# Substitutions in a minibinder against an HPF/RaiA family protein

The target was a ribosome-associated protein of the HPF/RaiA family from Thermomonosporaceae. Its binding site spanned several strands, the adjoining loops and nearby helical residues.

Target sequence: MPGTVPEQFDIQVTATTDVAQDDVRRAHEIVTRVLAHAPRPVLHVSVTLSVHHDPAVPRPNLVSLRVDLNGVPVNAHAAAASMQEAIGLAGTRLRARMESSVQRRDTFRKTPRHAGTTGKGDRR

Starting 64-residue minibinder: ESLWEGFEDVLYDEKSGIWILVDKENGIALIINPDGSSRIVSIKDMSSEERKLFESLYEEYIAQ

Modelled complex:
Amino acid sequence: MPGTVPEQFDIQVTATTDVAQDDVRRAHEIVTRVLAHAPRPVLHVSVTLSVHHDPAVPRPNLVSLRVDLNGVPVNAHAAAASMQEAIGLAGTRLRARMESSVQRRDTFRKTPRHAGTTGKGDRR
Amino acid sequence: ESLWEGFEDVLYDEKSGIWILVDKENGIALIINPDGSSRIVSIKDMSSEERKLFESLYEEYIAQ
Repeated sequence: MPGTVPEQFDIQVTATTDVAQDDVRRAHEIVTRVLAHAPRPVLHVSVTLSVHHDPAVPRPNLVSLRVDLNGVPVNAHAAAASMQEAIGLAGTRLRARMESSVQRRDTFRKTPRHAGTTGKGDRR
Repeated sequence: ESLWEGFEDVLYDEKSGIWILVDKENGIALIINPDGSSRIVSIKDMSSEERKLFESLYEEYIAQ
């Protein structure tokens, strides 16, 4: 119950106009449920819902879940024939990756991971 | 027929808005641009720009 306290998660949802509001609400609900079991504080969540407009594509519903678990990125994406299916699959993948991230981070807890080989930062 | 049966790996670049659906078994990818245009490309035949993006996203994907 989110009584008088601040929001527990900083969730940003981006959806194309073709995405039903019920699907936006369901994505928010599924992400909240999965992250209730997060092993570390959730600093930010980015949810992207998109529909690919090519009638030859059988799985045009695209979902991206990007989560910042206290500085550790955990991402899961899915494509499916319906948005409800894509949301569910992405949620399942997010949970699995979150669990796997804990095991890997216990092995490699020296520094935050960066995409260093492909980054365009100041390393030049 | 299901054109996309093998495209189970889904990659997304938040900076560009590009999606890449990967069929590892057949070595092909579907690249979907934010304007809705798309194309299927053999992973071996990707341009340098496509390969750079694909490898960056896939490295992040498998590192998790």

Structures and binding changes alike were computed for each variant, not measured. Each candidate was made from the template, the best design so far, and compared with it. Substitutions always refer to the binder.

## W19S/Q64W

W19S/Q64W was flagged as probably far looser than the starting template. Binder W19, on strand 2, had packed against target S50, L62, V63 and S64, while the binder's terminal Q64 had rested on target V74 and N75. The candidate could not be placed reliably, and the two substitutions' effects could not be separated.

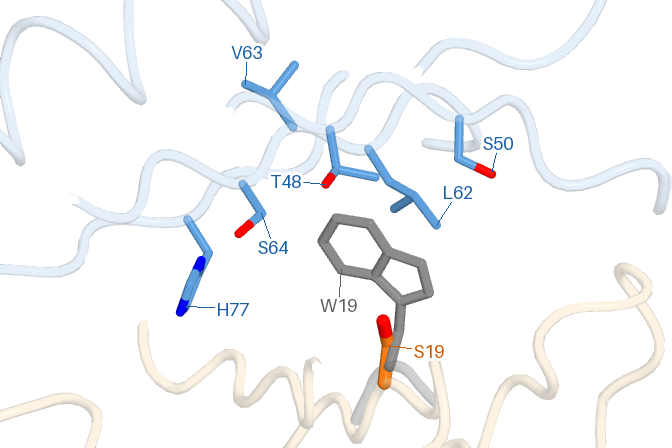
W19S overlaid on the earlier pose, with the old side chain gray, the new one orange and target residues including S50, L62, V63 and S64 blue. The close-ups each come from a single predicted structure, whose polar contacts are dashed; the text counts only contacts that most of the models share.

## W4Y/Y12H

The W4Y/Y12H candidate was predicted to bind much like the template. Binder loop residue 4 shifted its packing from target P58 to R59 and L89. On strand 1, binder H12 still lay against target T48 and S64, leaving H77 but hydrogen bonding to S64 and R66. Binder E14 lost its salt bridge to target R66, so gains and losses may have cancelled.

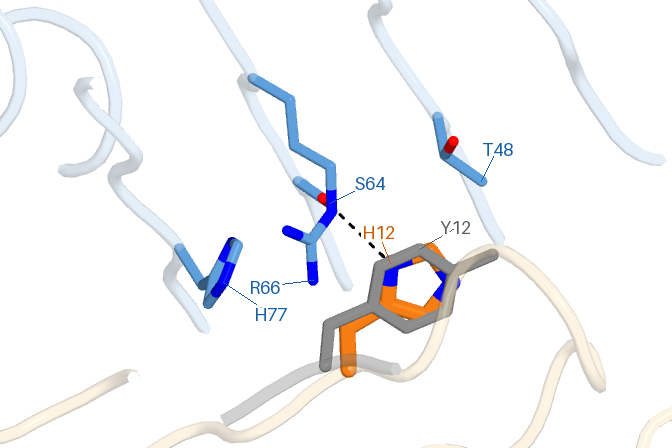
Y12H beside target T48, S64, R66 and H77.

## Y12T

Our model estimated that Y12T diminished binding. Tyrosine had covered target T48, S64 and H77, whereas threonine offered only a hydrogen bond from its backbone to target R66. Its short side chain probably could not replace a ring lying across these strands.

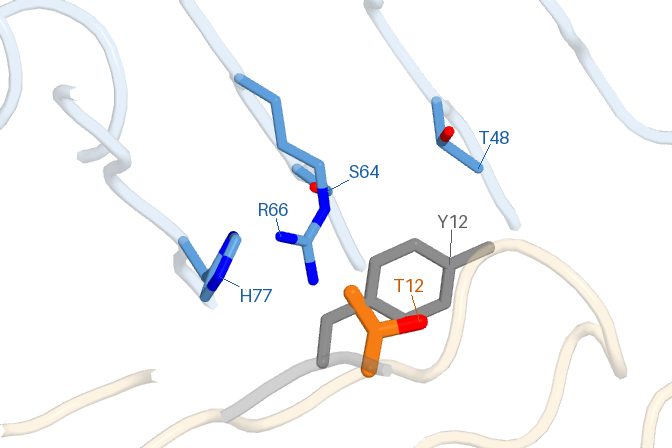
Y12T with target T48, S64, R66 and H77.

## V10P

V10P came out as probably indistinguishable from the template. Proline preserved this strand 1 position's packing on target H77, A78 and A79, suggesting that either compact nonpolar residue fitted. Binder D9 gained a salt bridge to target R93, while binder Y12 lost contact with target H77.

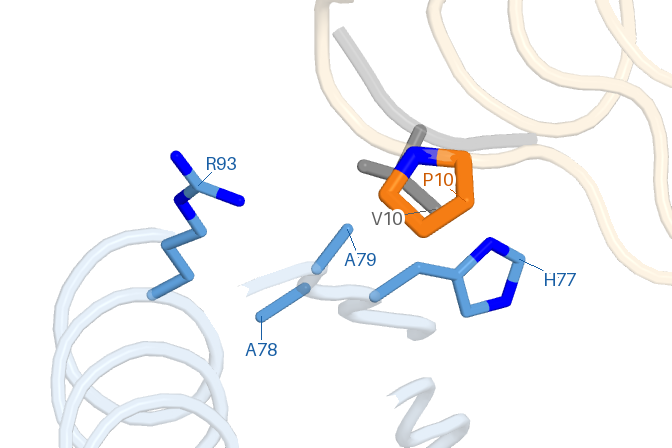
V10P near target H77, A78, A79 and R93.

## E8V/E14K

For E8V/E14K, the modelled interface bound worse. Both positions lay in binder loops. Residue 8 lost its backbone hydrogen bond to target R93, and residue 14 gave up a hydrogen bond to target S46 and a salt bridge to R66. Lysine may have been repelled by that arginine, though neither substitution was tested alone.

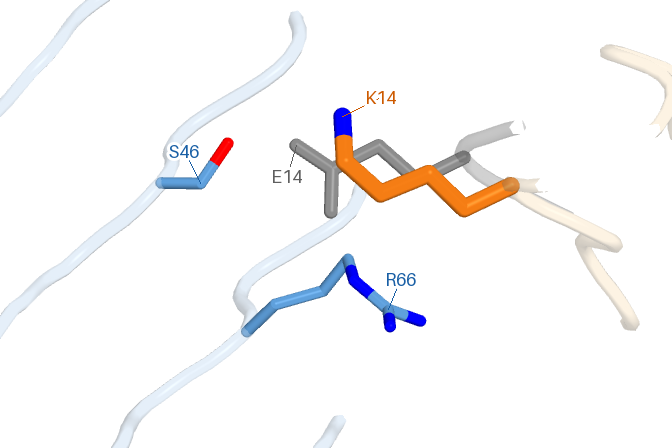
E14K beside target S46 and R66.

## Y12H/S56R

Our model estimated that Y12H/S56R left binding about the same. Histidine again packed on target T48 and S64 and hydrogen bonded to S64, apparently standing in for tyrosine's ring better than threonine had. Binder position 56, in the helix, made no lasting target contact before or after.

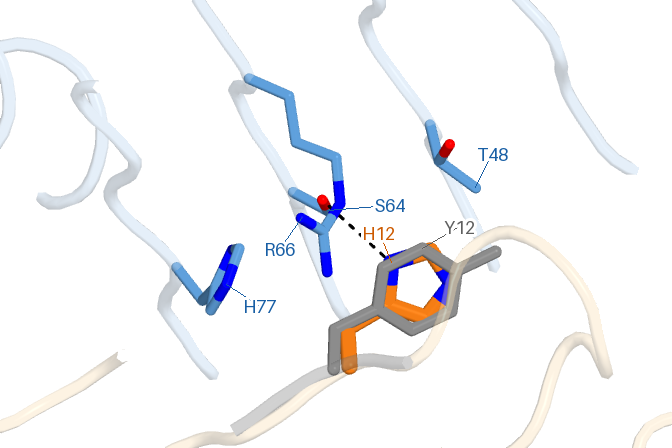
Y12H among target T48, S64, R66 and H77.

## K52R

K52R registered as probably no different from the template. The substitution conserved the positive charge at a helix position where neither side chain steadily engaged the target.

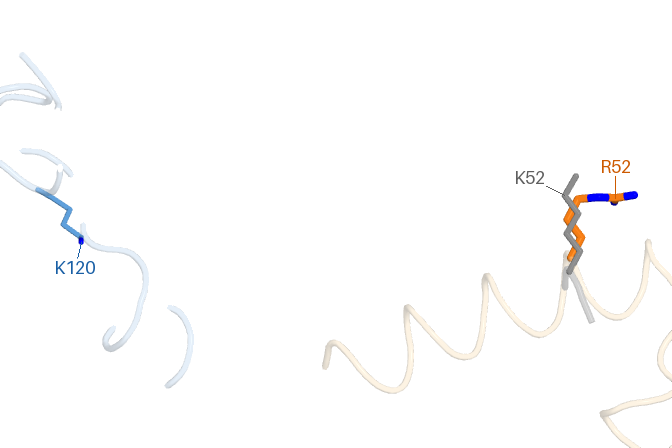
K52R with target K120.

## I32S/E60S

For I32S/E60S, predicted binding was far worse. On strand 3, serine still touched target H52 and added a hydrogen bond to it, but lacked isoleucine's nonpolar bulk. In the helix, binder residue 60 lost its salt bridge to target R66 and hydrogen bond to N75. Either loss could have mattered.

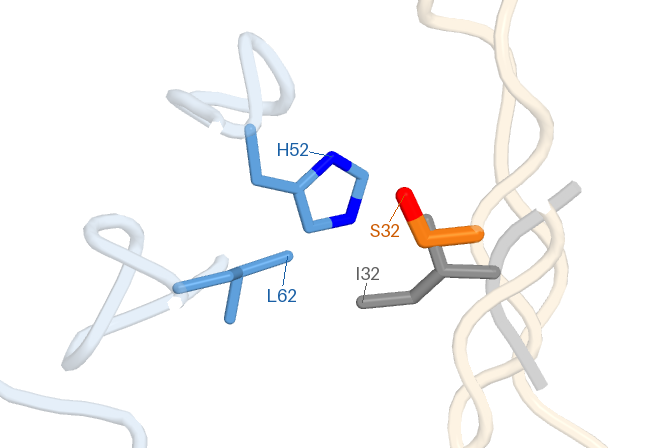
I32S beside target H52 and L62.

## I32L

Our model estimated that I32L boosted binding, and this candidate became the template. Isoleucine had packed only against target H52, while leucine also reached V57 and L62. Branching farther from the backbone probably suited this largely nonpolar patch. Binder G36 also gained a backbone hydrogen bond to target H52, although binder V10 lost contact with target A79.

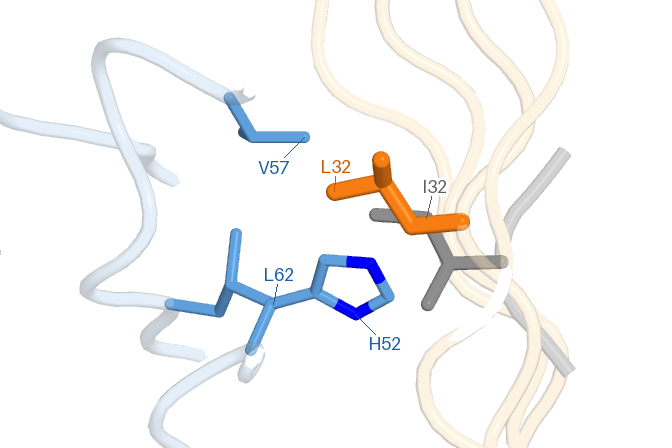
I32L with target H52, V57 and L62.

## W19S

W19S alone was flagged as probably much looser than the new template. Tryptophan had covered target L62, V63 and S64, and with serine no dependable binding arrangement emerged. Losing the broad indole surface may therefore have been enough to explain the earlier W19S/Q64W result.

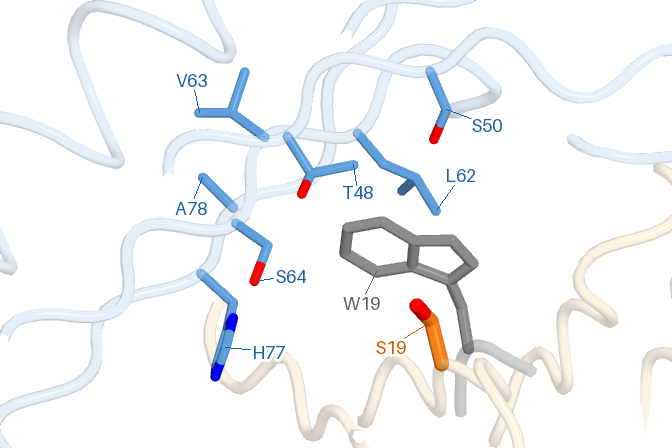
W19S near target S50, L62, V63 and S64.

## W19E

The W19E candidate was predicted to bind far worse, and its position on the target was uncertain. Glutamate, though longer than serine, was charged and had no ring, so it presumably could not reproduce tryptophan's packing across target L62, V63 and S64.

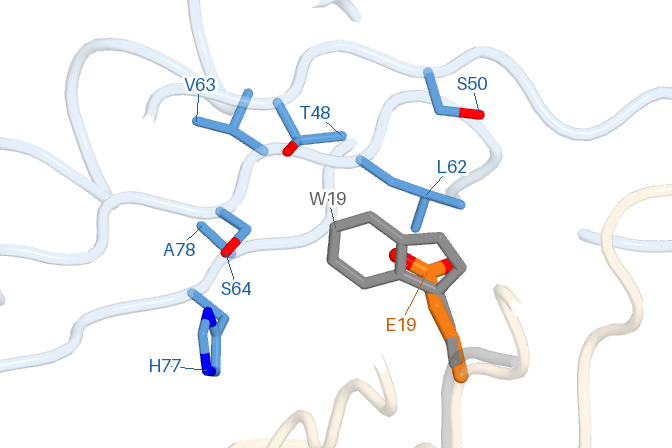
W19E superimposed on the earlier pose, with target S50, L62, V63 and S64.

## G36Y

By our model's estimate, G36Y hardly changed binding. This strand 4 position kept its backbone hydrogen bond to target H52, and the new ring lay against target H52 and H53. The contacts did not explain why the added packing brought no benefit.

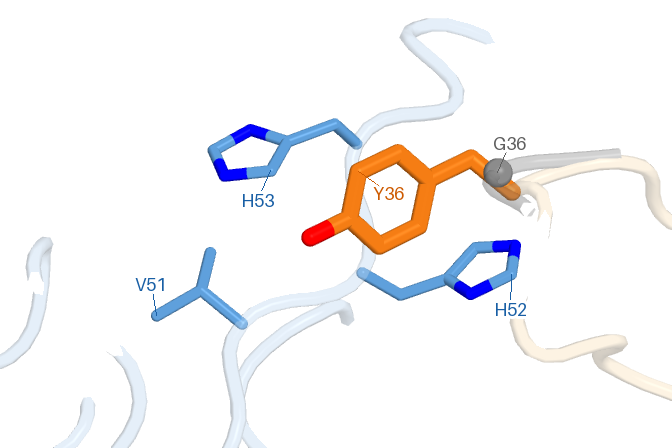
G36Y beside target V51, H52 and H53.

## L11P/L32Q

L11P/L32Q came out as probably far looser in the model, with no reliable placement. Binder L11 had only grazed target H77, whereas binder L32 had packed on target H52, V57 and L62. Proline may have distorted strand 1, and polar glutamine may have suited the nonpolar patch poorly, but their contributions were unresolved.

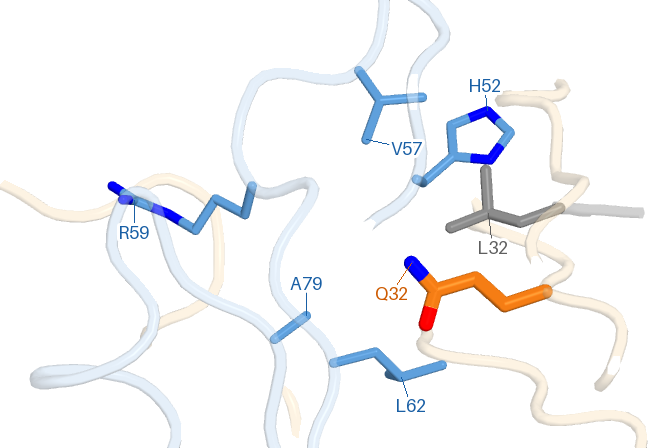
L32Q with target H52, V57, R59, L62 and A79.

## E14N

For E14N, the computed interface bound about as well as the template's. Neutral asparagine rested against target R66 in place of glutamate's salt bridge, suggesting that this loop position did not need a negative charge.

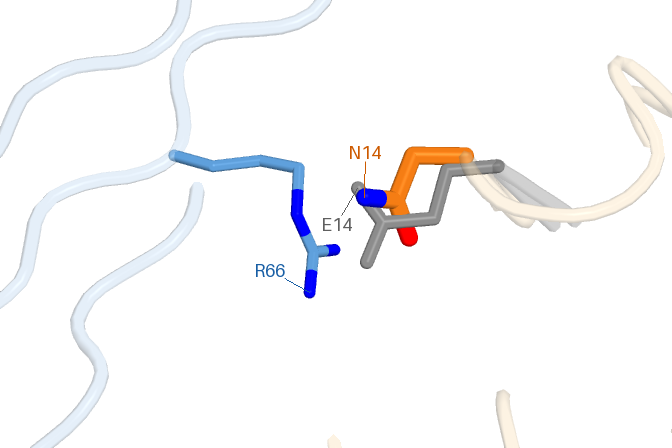
E14N beside target R66.

## L32F

Our model estimated that L32F sharply diminished binding. Phenylalanine still touched target H52, V57 and L62, and binder W19 and Q64 even gained contacts, so the contacts alone did not explain the drop. The larger, rigid ring may have fitted the patch less well than leucine.

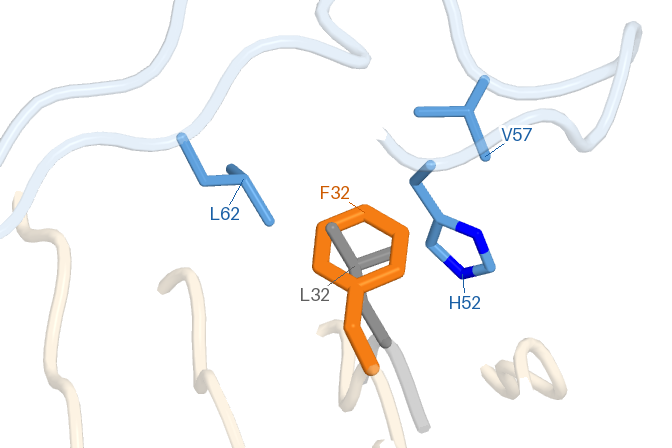
L32F among target H52, V57 and L62.

## G27K/Q64S

G27K/Q64S was flagged as probably tighter in the model and became the template. Binder position 27, on strand 3, had no persistent target contact in either form. At the binder's terminus, serine exchanged glutamine's contacts with target V74 and N75 for a hydrogen bond to R97. Neither substitution could be credited individually.

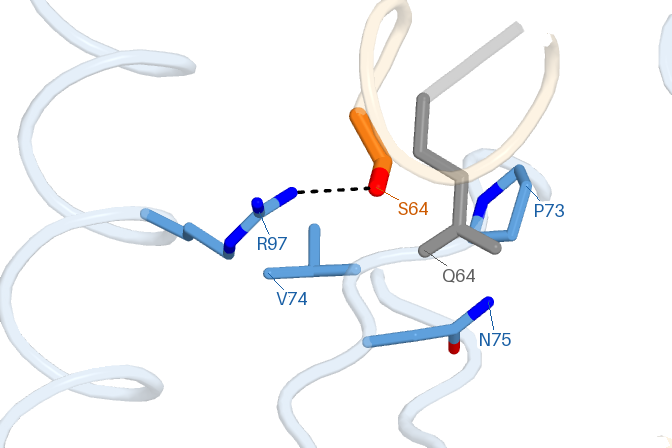
Q64S with target P73, V74, N75 and R97.

## K24E/N26R

The K24E/N26R candidate was predicted to bind better and was carried forward. Neither loop position steadily touched the target before or after. Elsewhere, binder W4 gained packing on target A56 and V57, and binder E5 on target P58, while binder S64 lost its side-chain hydrogen bond to target R97. The altered charges may have acted indirectly through the binder's conformation.

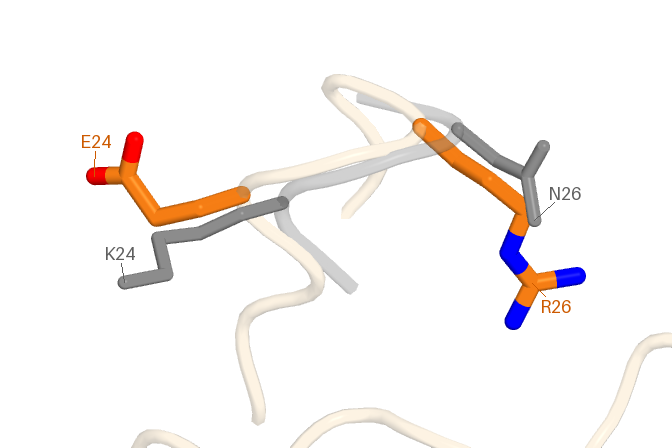
K24E and N26R, with no target residue near enough to draw.

## The combined design: K24E/N26R/G27K/I32L/Q64S

The last template was the best design overall. It was predicted to bind far better than the starting minibinder, with a confidently modelled interface.

Final sequence: ESLWEGFEDVLYDEKSGIWILVDEERKIALILNPDGSSRIVSIKDMSSEERKLFESLYEEYIAS

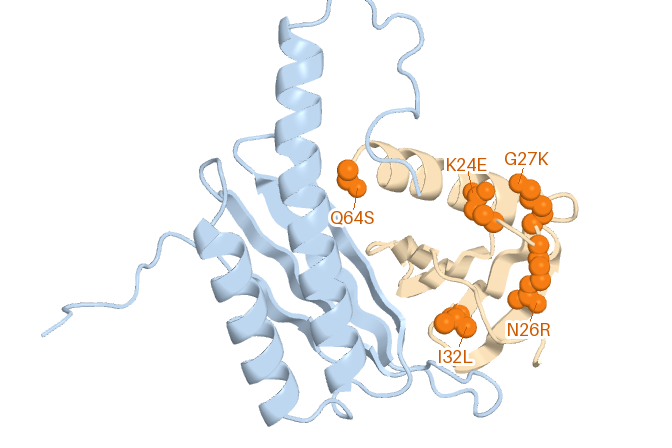
The whole final complex, with the target pale blue, the binder pale orange and side chains that differ from the start as orange spheres.

## What the predictions favored

The predictions favored a binder sheet with well-fitted side chains lying across the target's strands. The clearest preferences were tryptophan at binder position 19, over target L62, V63 and S64, and leucine at position 32, against target H52 and L62. Binder position 12 did best with a ring, tyrosine or histidine, over target T48 and S64. Position 10 accepted valine or proline beside target H77 and A78.

Around this center, binder W4 covered target A56, V57 and P58, and binder S38 hydrogen bonded to target H52 and D54. Binder E60 paired with target R66, though its importance was never isolated, while position 14 accepted either glutamate or asparagine. K24E/N26R and G27K/Q64S were favored as pairs, even though only position 64 held steady target contact.

The predictions argued against small polar or acidic residues at binder position 19, threonine at 12 and phenylalanine at 32. With less certainty, because they came in paired substitutions, they also argued against polar residues at 32, lysine at 14, proline at 11 and loss of the acid at 60.